Interviewer: The target is signal peptidase I from Enterococcus: MYIWANGQLQKKKKKGPYIFICLLLCVVFTYSLHRYHFHQVTGTSMEDTLVNGNIVIVDKFSSLTRYSIIAIQRSSTDEIVKRIIGIPGDSIKVHENELTLHLGNEPHSPTEIFRLSPEAVAQMNHLTYLPENTYFVLGDNPDISEDSRTFGLVSHSRILGKVIFK

The starting minibinder is: MRYEVTLYLEDRNGNRLPRRRIYLDFPERPSLYELHKYVRRYARELYRQEGVLVYAFRIRRVD

Computed backbone of the complex, before any changes:
Amino acid sequence: MYIWANGQLQKKKKKGPYIFICLLLCVVFTYSLHRYHFHQVTGTSMEDTLVNGNIVIVDKFSSLTRYSIIAIQRSSTDEIVKRIIGIPGDSIKVHENELTLHLGNEPHSPTEIFRLSPEAVAQMNHLTYLPENTYFVLGDNPDISEDSRTFGLVSHSRILGKVIFK
Amino acid sequence: MRYEVTLYLEDRNGNRLPRRRIYLDFPERPSLYELHKYVRRYARELYRQEGVLVYAFRIRRVD
């Protein structure tokens, strides 16, 4: 592209390389802000996996699989970190205060038994499979973890993302 | 740290067998993934060696 300047035909000064680089950096930066979230670990329910006070990176777009560590929004001010144990489609059965959860589709995958709170029982006693977009989550520290054994299933809509650094 | 794993067993005919309790000792608290990995490995070996199926298990931390 040429333009007329100073009585001469001049090639228009190119801003192209710097403009393209800046635009790409803006796109990458904006995408990163939308994809990732920093979260400070609160509590010791994930002790020895994640230490209270540590800052972790949460990937909002990562797929969620069994044993993924995830950040969960319980309220506007309460974010917790737990591990996925039950995933959608897992067979379950609740009898009295005990949950039996089938851990996978493999021929020899065993069923794990958990004791549930009355609140979790009320939420789950009518189910035979974990519904779509629901998860059963546990903390890695069994002594102090308030998790799906207490509050029941976690909706995907409350999951902020997968923890990708520890 | 010591974990008690109660294994619920049945034979090849579907008859229930007596429960088996095993104890696992770890220098540091393991993740639930590591615990489940061990239990699945143990159950697979039990089936291969003895023909005994682990149809359910329970994990409890003990001192």
């Amino acid at each position: 592209m040429y333009i007329w300047a100073n009585g001469q035909l001049q090639k228009k000064k190119k801003k192209g390389p710097y403009i393209f680089i800046c635009l790409l950096l803006c796109v990458v930066f904006t995408y990163s802000l939308h994809r990732y979230h920093f979260h400070q670990v609160t509590g010791t329910s994930m002790e020895d996996t994640l230490v209270n006070g540590n800052i972790v990176i949460v990937d909002k777009f990562s797929s969620l699989t069994r044993y993924s560590i995830i950040a969960i929004q319980r309220s506007s001010t309460d974010e917790i970190v737990k591990r996925i144990i039950g995933i959608p489609g897992d067979s379950i059965k609740v009898h009295e205060n005990e949950l039996t959860l089938h851990l996978g589709n493999e021929p020899h995958s065993p069923t794990e038994i958990f004791r549930l709170s009355p609140e979790a029982v009320a939420q789950m006693n009518h189910l035979t499979y974990l519904p779509e977009n629901t998860y059963f989550v546990l903390g890695d520290n069994p002594d102090i973890s308030e998790d799906s054994r207490t509050f029941g299933l976690v909706s995907h809509s409350r999951i902020l993302g997968k923890v990708i650094f520890k | 740290m010591r974990y008690e794993v109660t294994l619920y067993l049945e034979d090849r005919n579907g008859n229930r067998l007596p429960r088996r309790r095993i104890y696992l000792d770890f220098p540091e608290r393991p993740s639930l993934y590591e615990l489940h990995k061990y239990v699945r490995r143990y159950a697979r070996e039990l089936y291969r060696q003895e023909g005994v199926l682990v149809y359910a298990f329970r994990i409890r931390r003990v001192d």

Designer: All structures and binding effects here come from computation, not measurement.

Interviewer: How does the binder fare with Y33Q, F57M and R61I?

Designer: It ranks far lower. Originally, binder Y33 rests against target Y67, and binder R61 forms a salt bridge with target D143. Binder F57, on strand 3, lies against target L103, P110, T111 and E112. The mutant has no reliable placement, and no single mutation can be blamed.

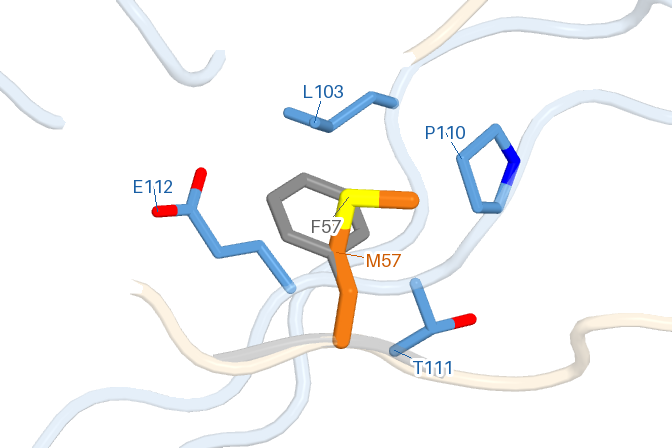
F57M is laid onto the earlier pose near target L103, P110, T111 and E112, with the old side chain gray, the new one orange and target residues blue. Here and below, any dashes link polar atoms that lie close in one sampled model; the text goes by what most predictions agree on, which may be fewer bonds.

Interviewer: What about L32K alone?

Designer: That is predicted to be severely damaging. Binder L32, on helix 1, nestles against target I85, L138 and D140, and its backbone hydrogen-bonds to D140. With lysine, no convincing pose emerges. A charge is probably costly beside those two hydrophobic side chains.

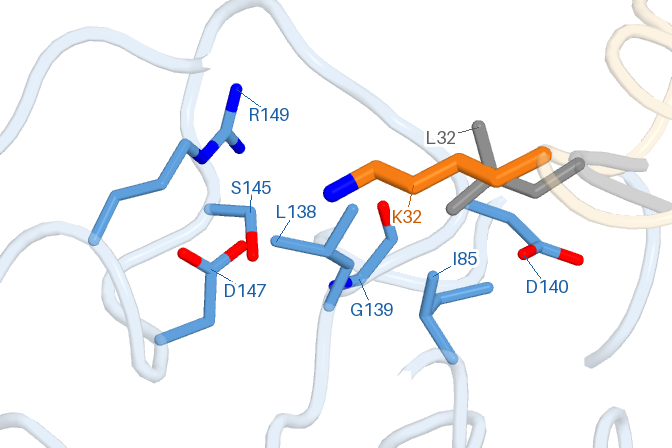
L32K is overlaid on the earlier pose beside target I85, L138 and D140.

Interviewer: And L32F with Y33H and F57Y?

Designer: This mutant ranks far lower, with its placement uncertain. It enlarges the side chain facing target I85, changes the ring beside target Y67, and adds a hydroxyl near target L103. Any of these could disturb the fit.

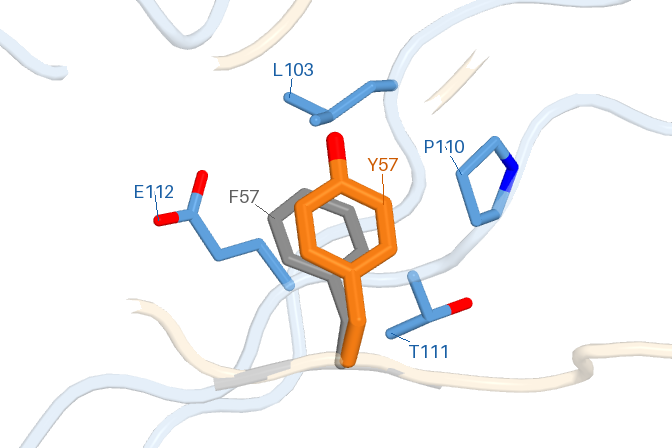
F57Y is overlaid on the earlier pose near target L103 and P110.

Interviewer: What does L32T do?

Designer: It is predicted to be very damaging, and no dependable pose results. Threonine is shorter and branches next to the backbone, so it may fail to reach target I85 and L138 as leucine does.

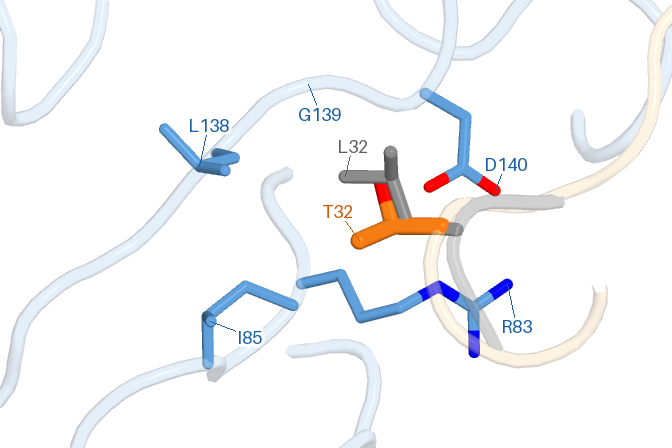
L32T is superimposed on the earlier pose beside target I85 and L138.

Interviewer: What about Y3T?

Designer: It is predicted to be tolerated, ranking about the same. Neither residue at this strand 1 position keeps contact with the target, which probably explains the indifference. The starting design remains the best design so far.

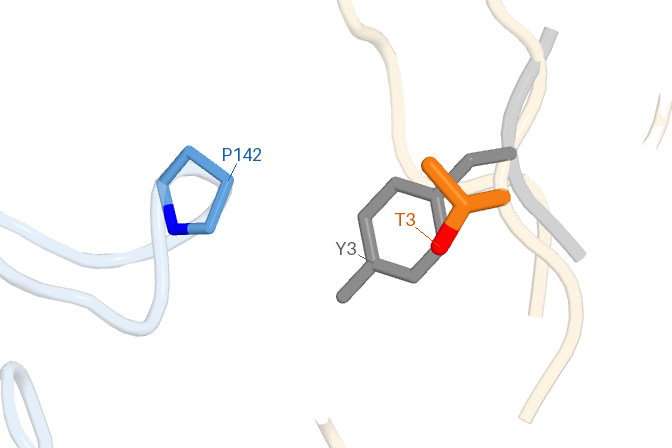
Y3T is shown with target P142.

Interviewer: How do R29S, L32F and F57V fare together?

Designer: The rank is essentially unchanged, but the pose is different. In a binder loop, R29 touches target N141 and forms a salt bridge with target D48; serine keeps neither contact. Binder F32 now meets target S109 and P110, while binder V57 retains only a backbone hydrogen bond with target I113. This says little about whether phenylalanine fits leucine's original site, and the mutations are not kept.

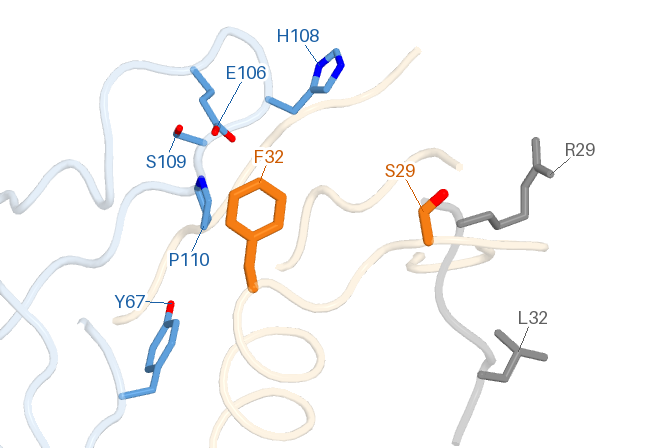
L32F and R29S are shown near target Y67, S109 and P110, with the old binder laid onto the new pose.

Interviewer: And E28K, L32A and A56L?

Designer: They rank far lower, leaving the pose unresolved. Binder E28 has no lasting target contact to lose. Alanine removes most of the side chain facing target I85 and L138, while leucine adds bulk where binder A56 meets target T111 and I113. Either a gap or crowding is plausible.

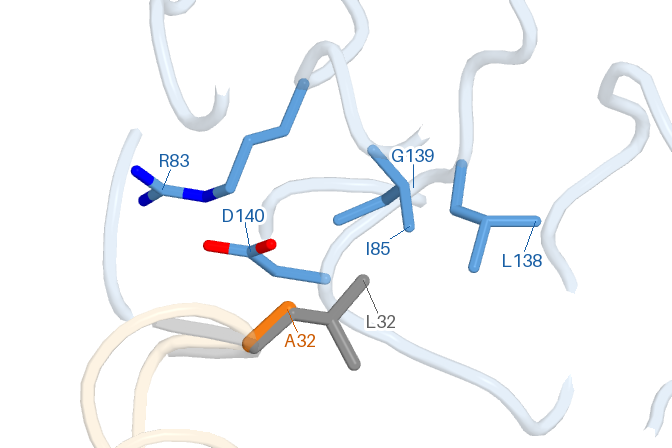
L32A is laid onto the earlier pose near target I85, L138 and D140.

Interviewer: What happens with R29Y, Y33F and R58K?

Designer: The combination is predicted to be highly damaging. It removes the charge that pairs with target D48 and the hydroxyl from the ring beside target Y67. It also alters binder R58, the salt-bridge partner of target E98. No trustworthy pose shows which change matters.

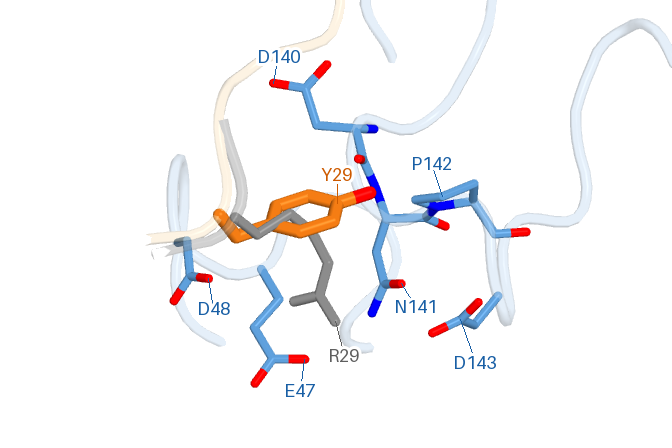
R29Y is overlaid on the earlier pose near target D48 and N141.

Interviewer: And Y33K, R40H and Y47W?

Designer: This mutant ranks far lower and cannot be placed reliably. Binder R40, on helix 1, ordinarily touches target P110 and hydrogen-bonds to the backbone of target L103, which histidine may not reach. The ring against target Y67 also goes, whereas binder Y47 has no persistent contact. Their effects cannot be separated.

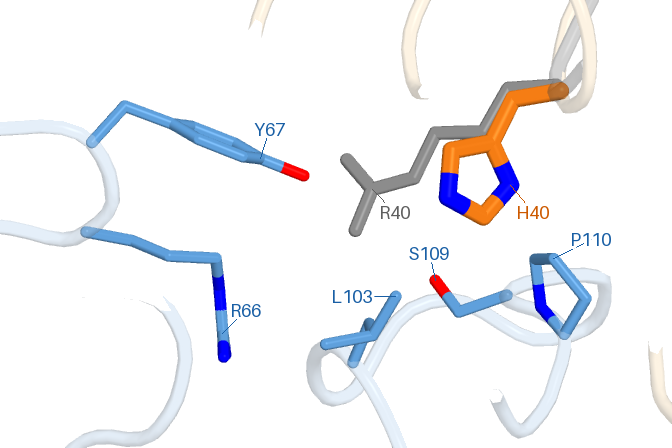
R40H is superimposed on the earlier pose near target L103 and P110.

Interviewer: What does R48E do?

Designer: It is predicted to be advantageous, and this mutant becomes the best design so far. Neither arginine nor glutamate at this helix 1 position holds a target contact, so the contacts do not explain the gain.

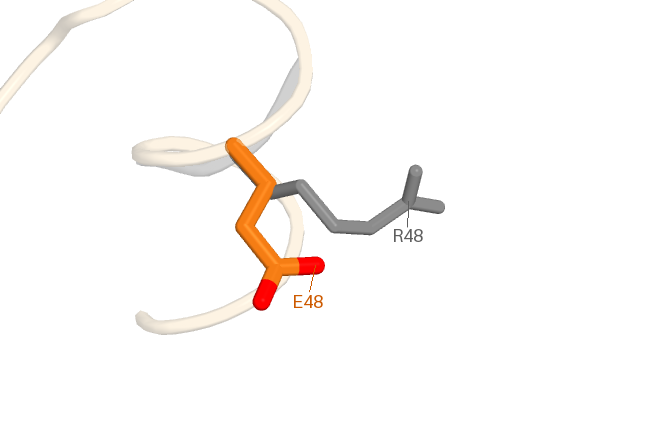
R48E is shown with no target residue close enough to draw.

Interviewer: With R48E carried forward, what about R40W?

Designer: It ranks lower. Tryptophan lies against target L103 and P110, as arginine does in this design, but loses the hydrogen bond to the L103 backbone. Its bulky ring may not fit well enough to make up for that.

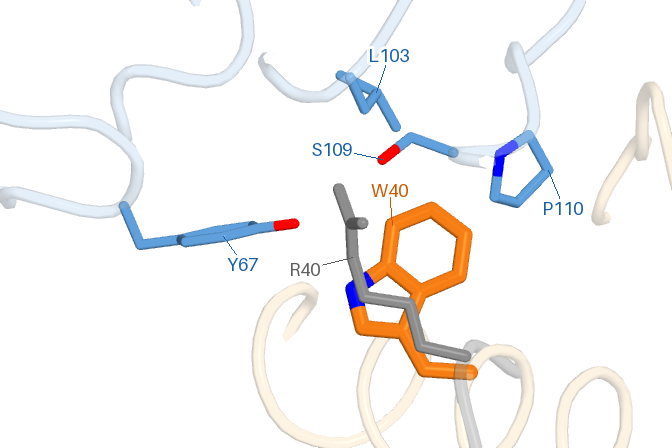
R40W is shown beside target L103 and P110.

Interviewer: How about L32A, I59L and R61N?

Designer: Together they are predicted to be strongly damaging, with no clear pose. Binder I59 only grazes target E112. Trimming the leucine beside target I85 and removing the charge paired with target D143 seem likelier causes, though neither is isolated.

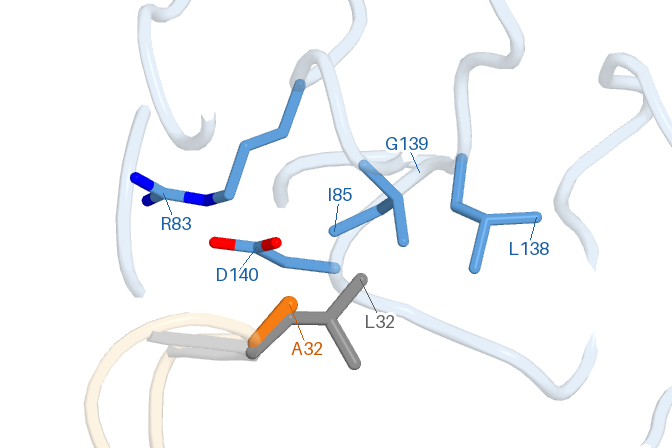
L32A is overlaid on the earlier pose beside target I85 and L138.

Interviewer: And R19P, L32N and R40F?

Designer: These are predicted to be tolerated, ranking about level, and are not kept. Binder N32 loses contact with target L138 but still touches I85, and it hydrogen-bonds to target D140 and the G139 backbone. Those bonds may compensate for the reduced hydrophobic contact. Binder F40 rests against target L103 and P110 without arginine's hydrogen bond, while binder loop position 19 stays out of the interface.

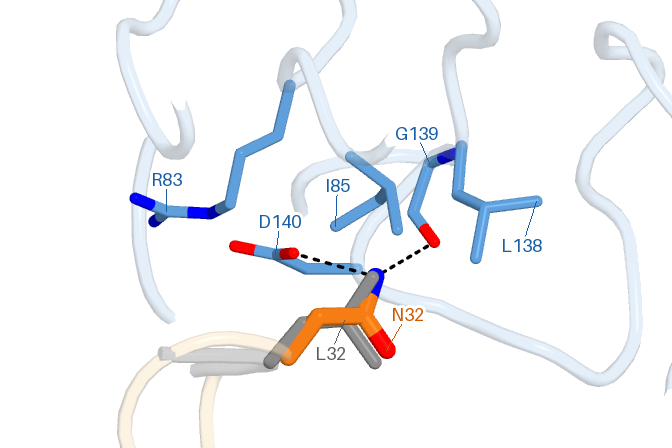
L32N is shown with target I85, G139 and D140.

Interviewer: What about R40F, A43I and R58E?

Designer: This mutant ranks higher and becomes the best design so far. Binder E58 stays against target I113 but trades arginine's salt bridge with target E98 for one with target R115. Binder F40 covers the nonpolar target residues L103 and P110, and binder I43 adds a glancing touch on P110.

There are losses too: arginine's hydrogen bond to target L103, binder H36's packing against target E112, and the backbone bond between binder Y55 and target T111. The new charge pair and nonpolar contact may outweigh these, but the credit belongs to the set.

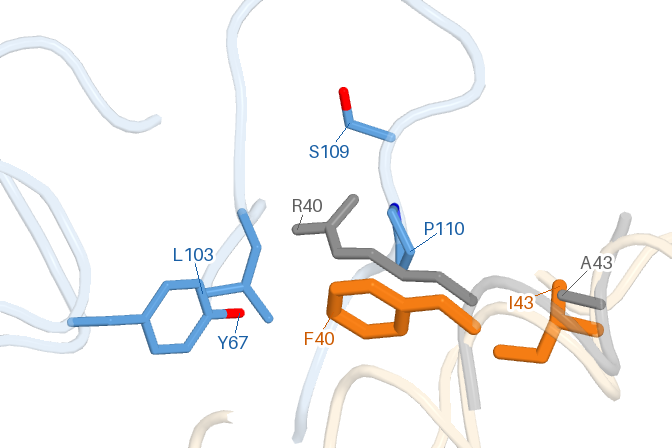
R40F and A43I are shown near target L103 and P110.

Interviewer: Building on that set, what does K37M do?

Designer: It leaves the rank about where it is and is not adopted. On helix 1, methionine brushes target Y67, where lysine has no regular contact. Elsewhere, binder R29 loses its backbone hydrogen bond to target D48, so small effects may cancel.

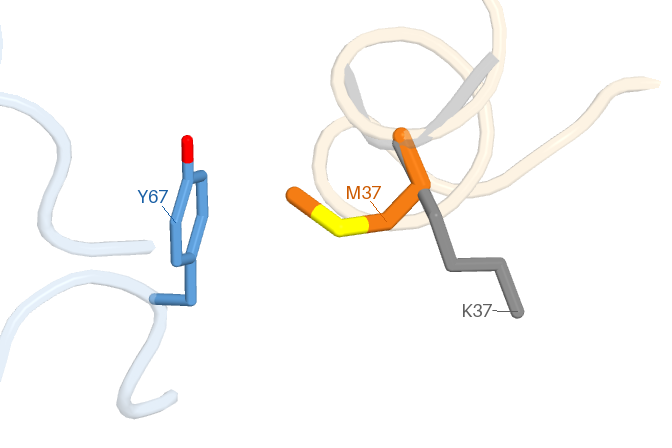
K37M is shown beside target Y67.

Interviewer: And R29E?

Designer: It is predicted to be severely damaging. Binder R29 makes a salt bridge and a backbone hydrogen bond with target D48, plus a hydrogen bond to target N141. Glutamate merely touches D48, and the pose shifts. Losing those bonds while bringing like charges together probably unsettles the loop.

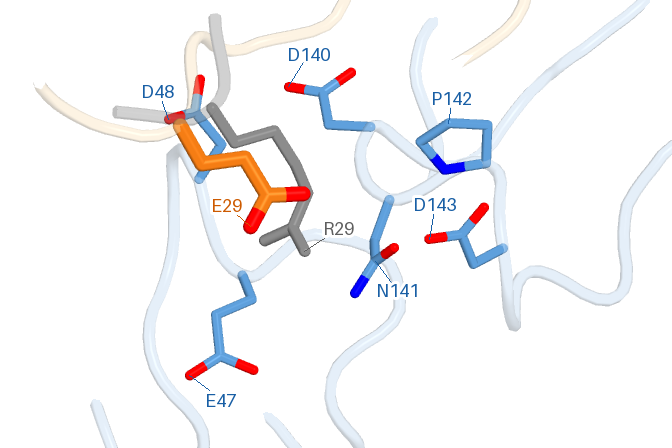
R29E is shown with target E47, D48 and N141.

Interviewer: What about E28R?

Designer: It is predicted to be tolerated, with no clear gain, and is not kept. Binder E28 has no stable contact, and arginine only skims target D48. An opposite charge nearby does not necessarily make a salt bridge.

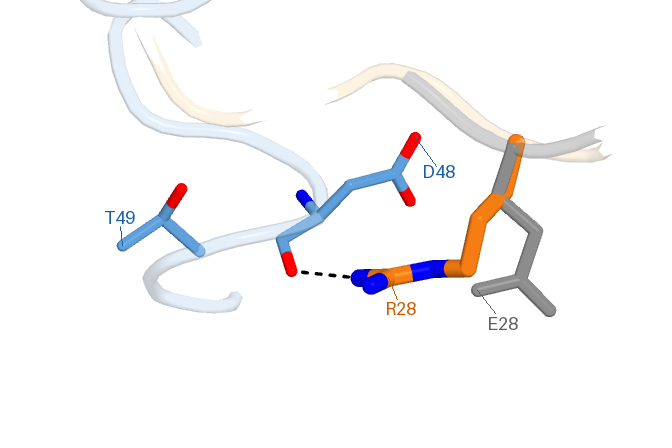
E28R is shown near target D48 and T49.

Interviewer: How does H36Y fare?

Designer: It ranks far lower. Binder H36, on helix 1, hydrogen-bonds to target Y67 and E112. Tyrosine keeps the E112 bond and adds packing against target L103 and E112, but loses the bond to Y67. Binder L32 also loses its contact with target I85 and its backbone bond to target D140. The larger ring seems to gain contacts at its neighbour's expense.

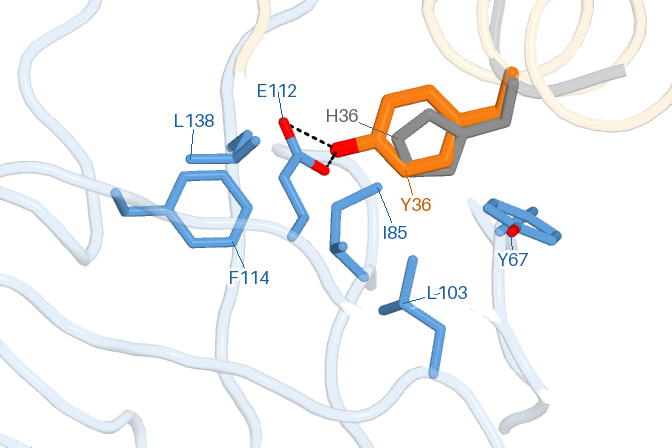
H36Y is shown among target Y67, I85, L103 and E112.

Interviewer: Which design is best overall?

Designer: The one carrying R40F, A43I, R48E and R58E, which ranks far higher than the start and has a confidently predicted interface: MRYEVTLYLEDRNGNRLPRRRIYLDFPERPSLYELHKYVFRYIRELYEQEGVLVYAFEIRRVD

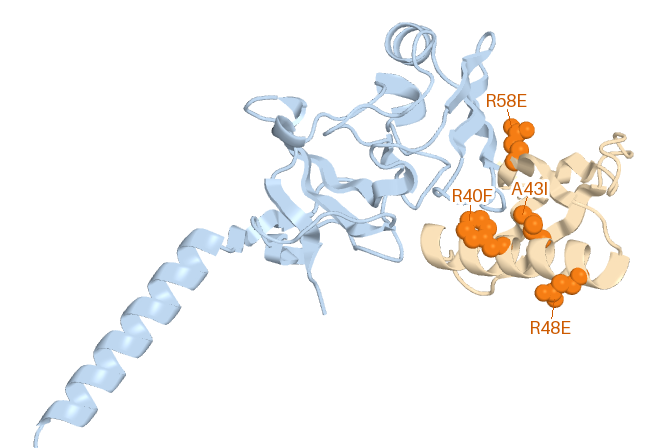
The whole final complex is shown with the target pale blue, the binder pale orange and side chains that differ from the start as orange spheres.

Interviewer: What does this target want from a binder?

Designer: The predictions favor an interface shared by a loop, helix 1 and strand 3. In the loop, they favor binder R29 against target D48 and N141. On the helix, they favor L32 against target I85 and L138, and a compact H36 that hydrogen-bonds to target Y67 and E112. Asparagine at binder position 32 is tolerated in one combination, where it adds hydrogen bonds. Binder Y33 supplies a ring against target Y67, and binder F40 another against target L103 and P110.

On strand 3, the favored design pairs the backbone of F57 with target T111 and I113, while binder Y8 and the small A56 also meet I113. Binder E58 and R61 complement the charges of target R115 and D143. Support for binder Y33, F40 and the strand 3 choices comes only from combined mutations, so it is less certain. Binder E48 is favored without any evident contact.

The predictions argue against glutamate at binder position 29, lysine or threonine at 32, tyrosine at 36 and tryptophan at 40. Alanine at 32 is also suspect, though it appears only in combinations.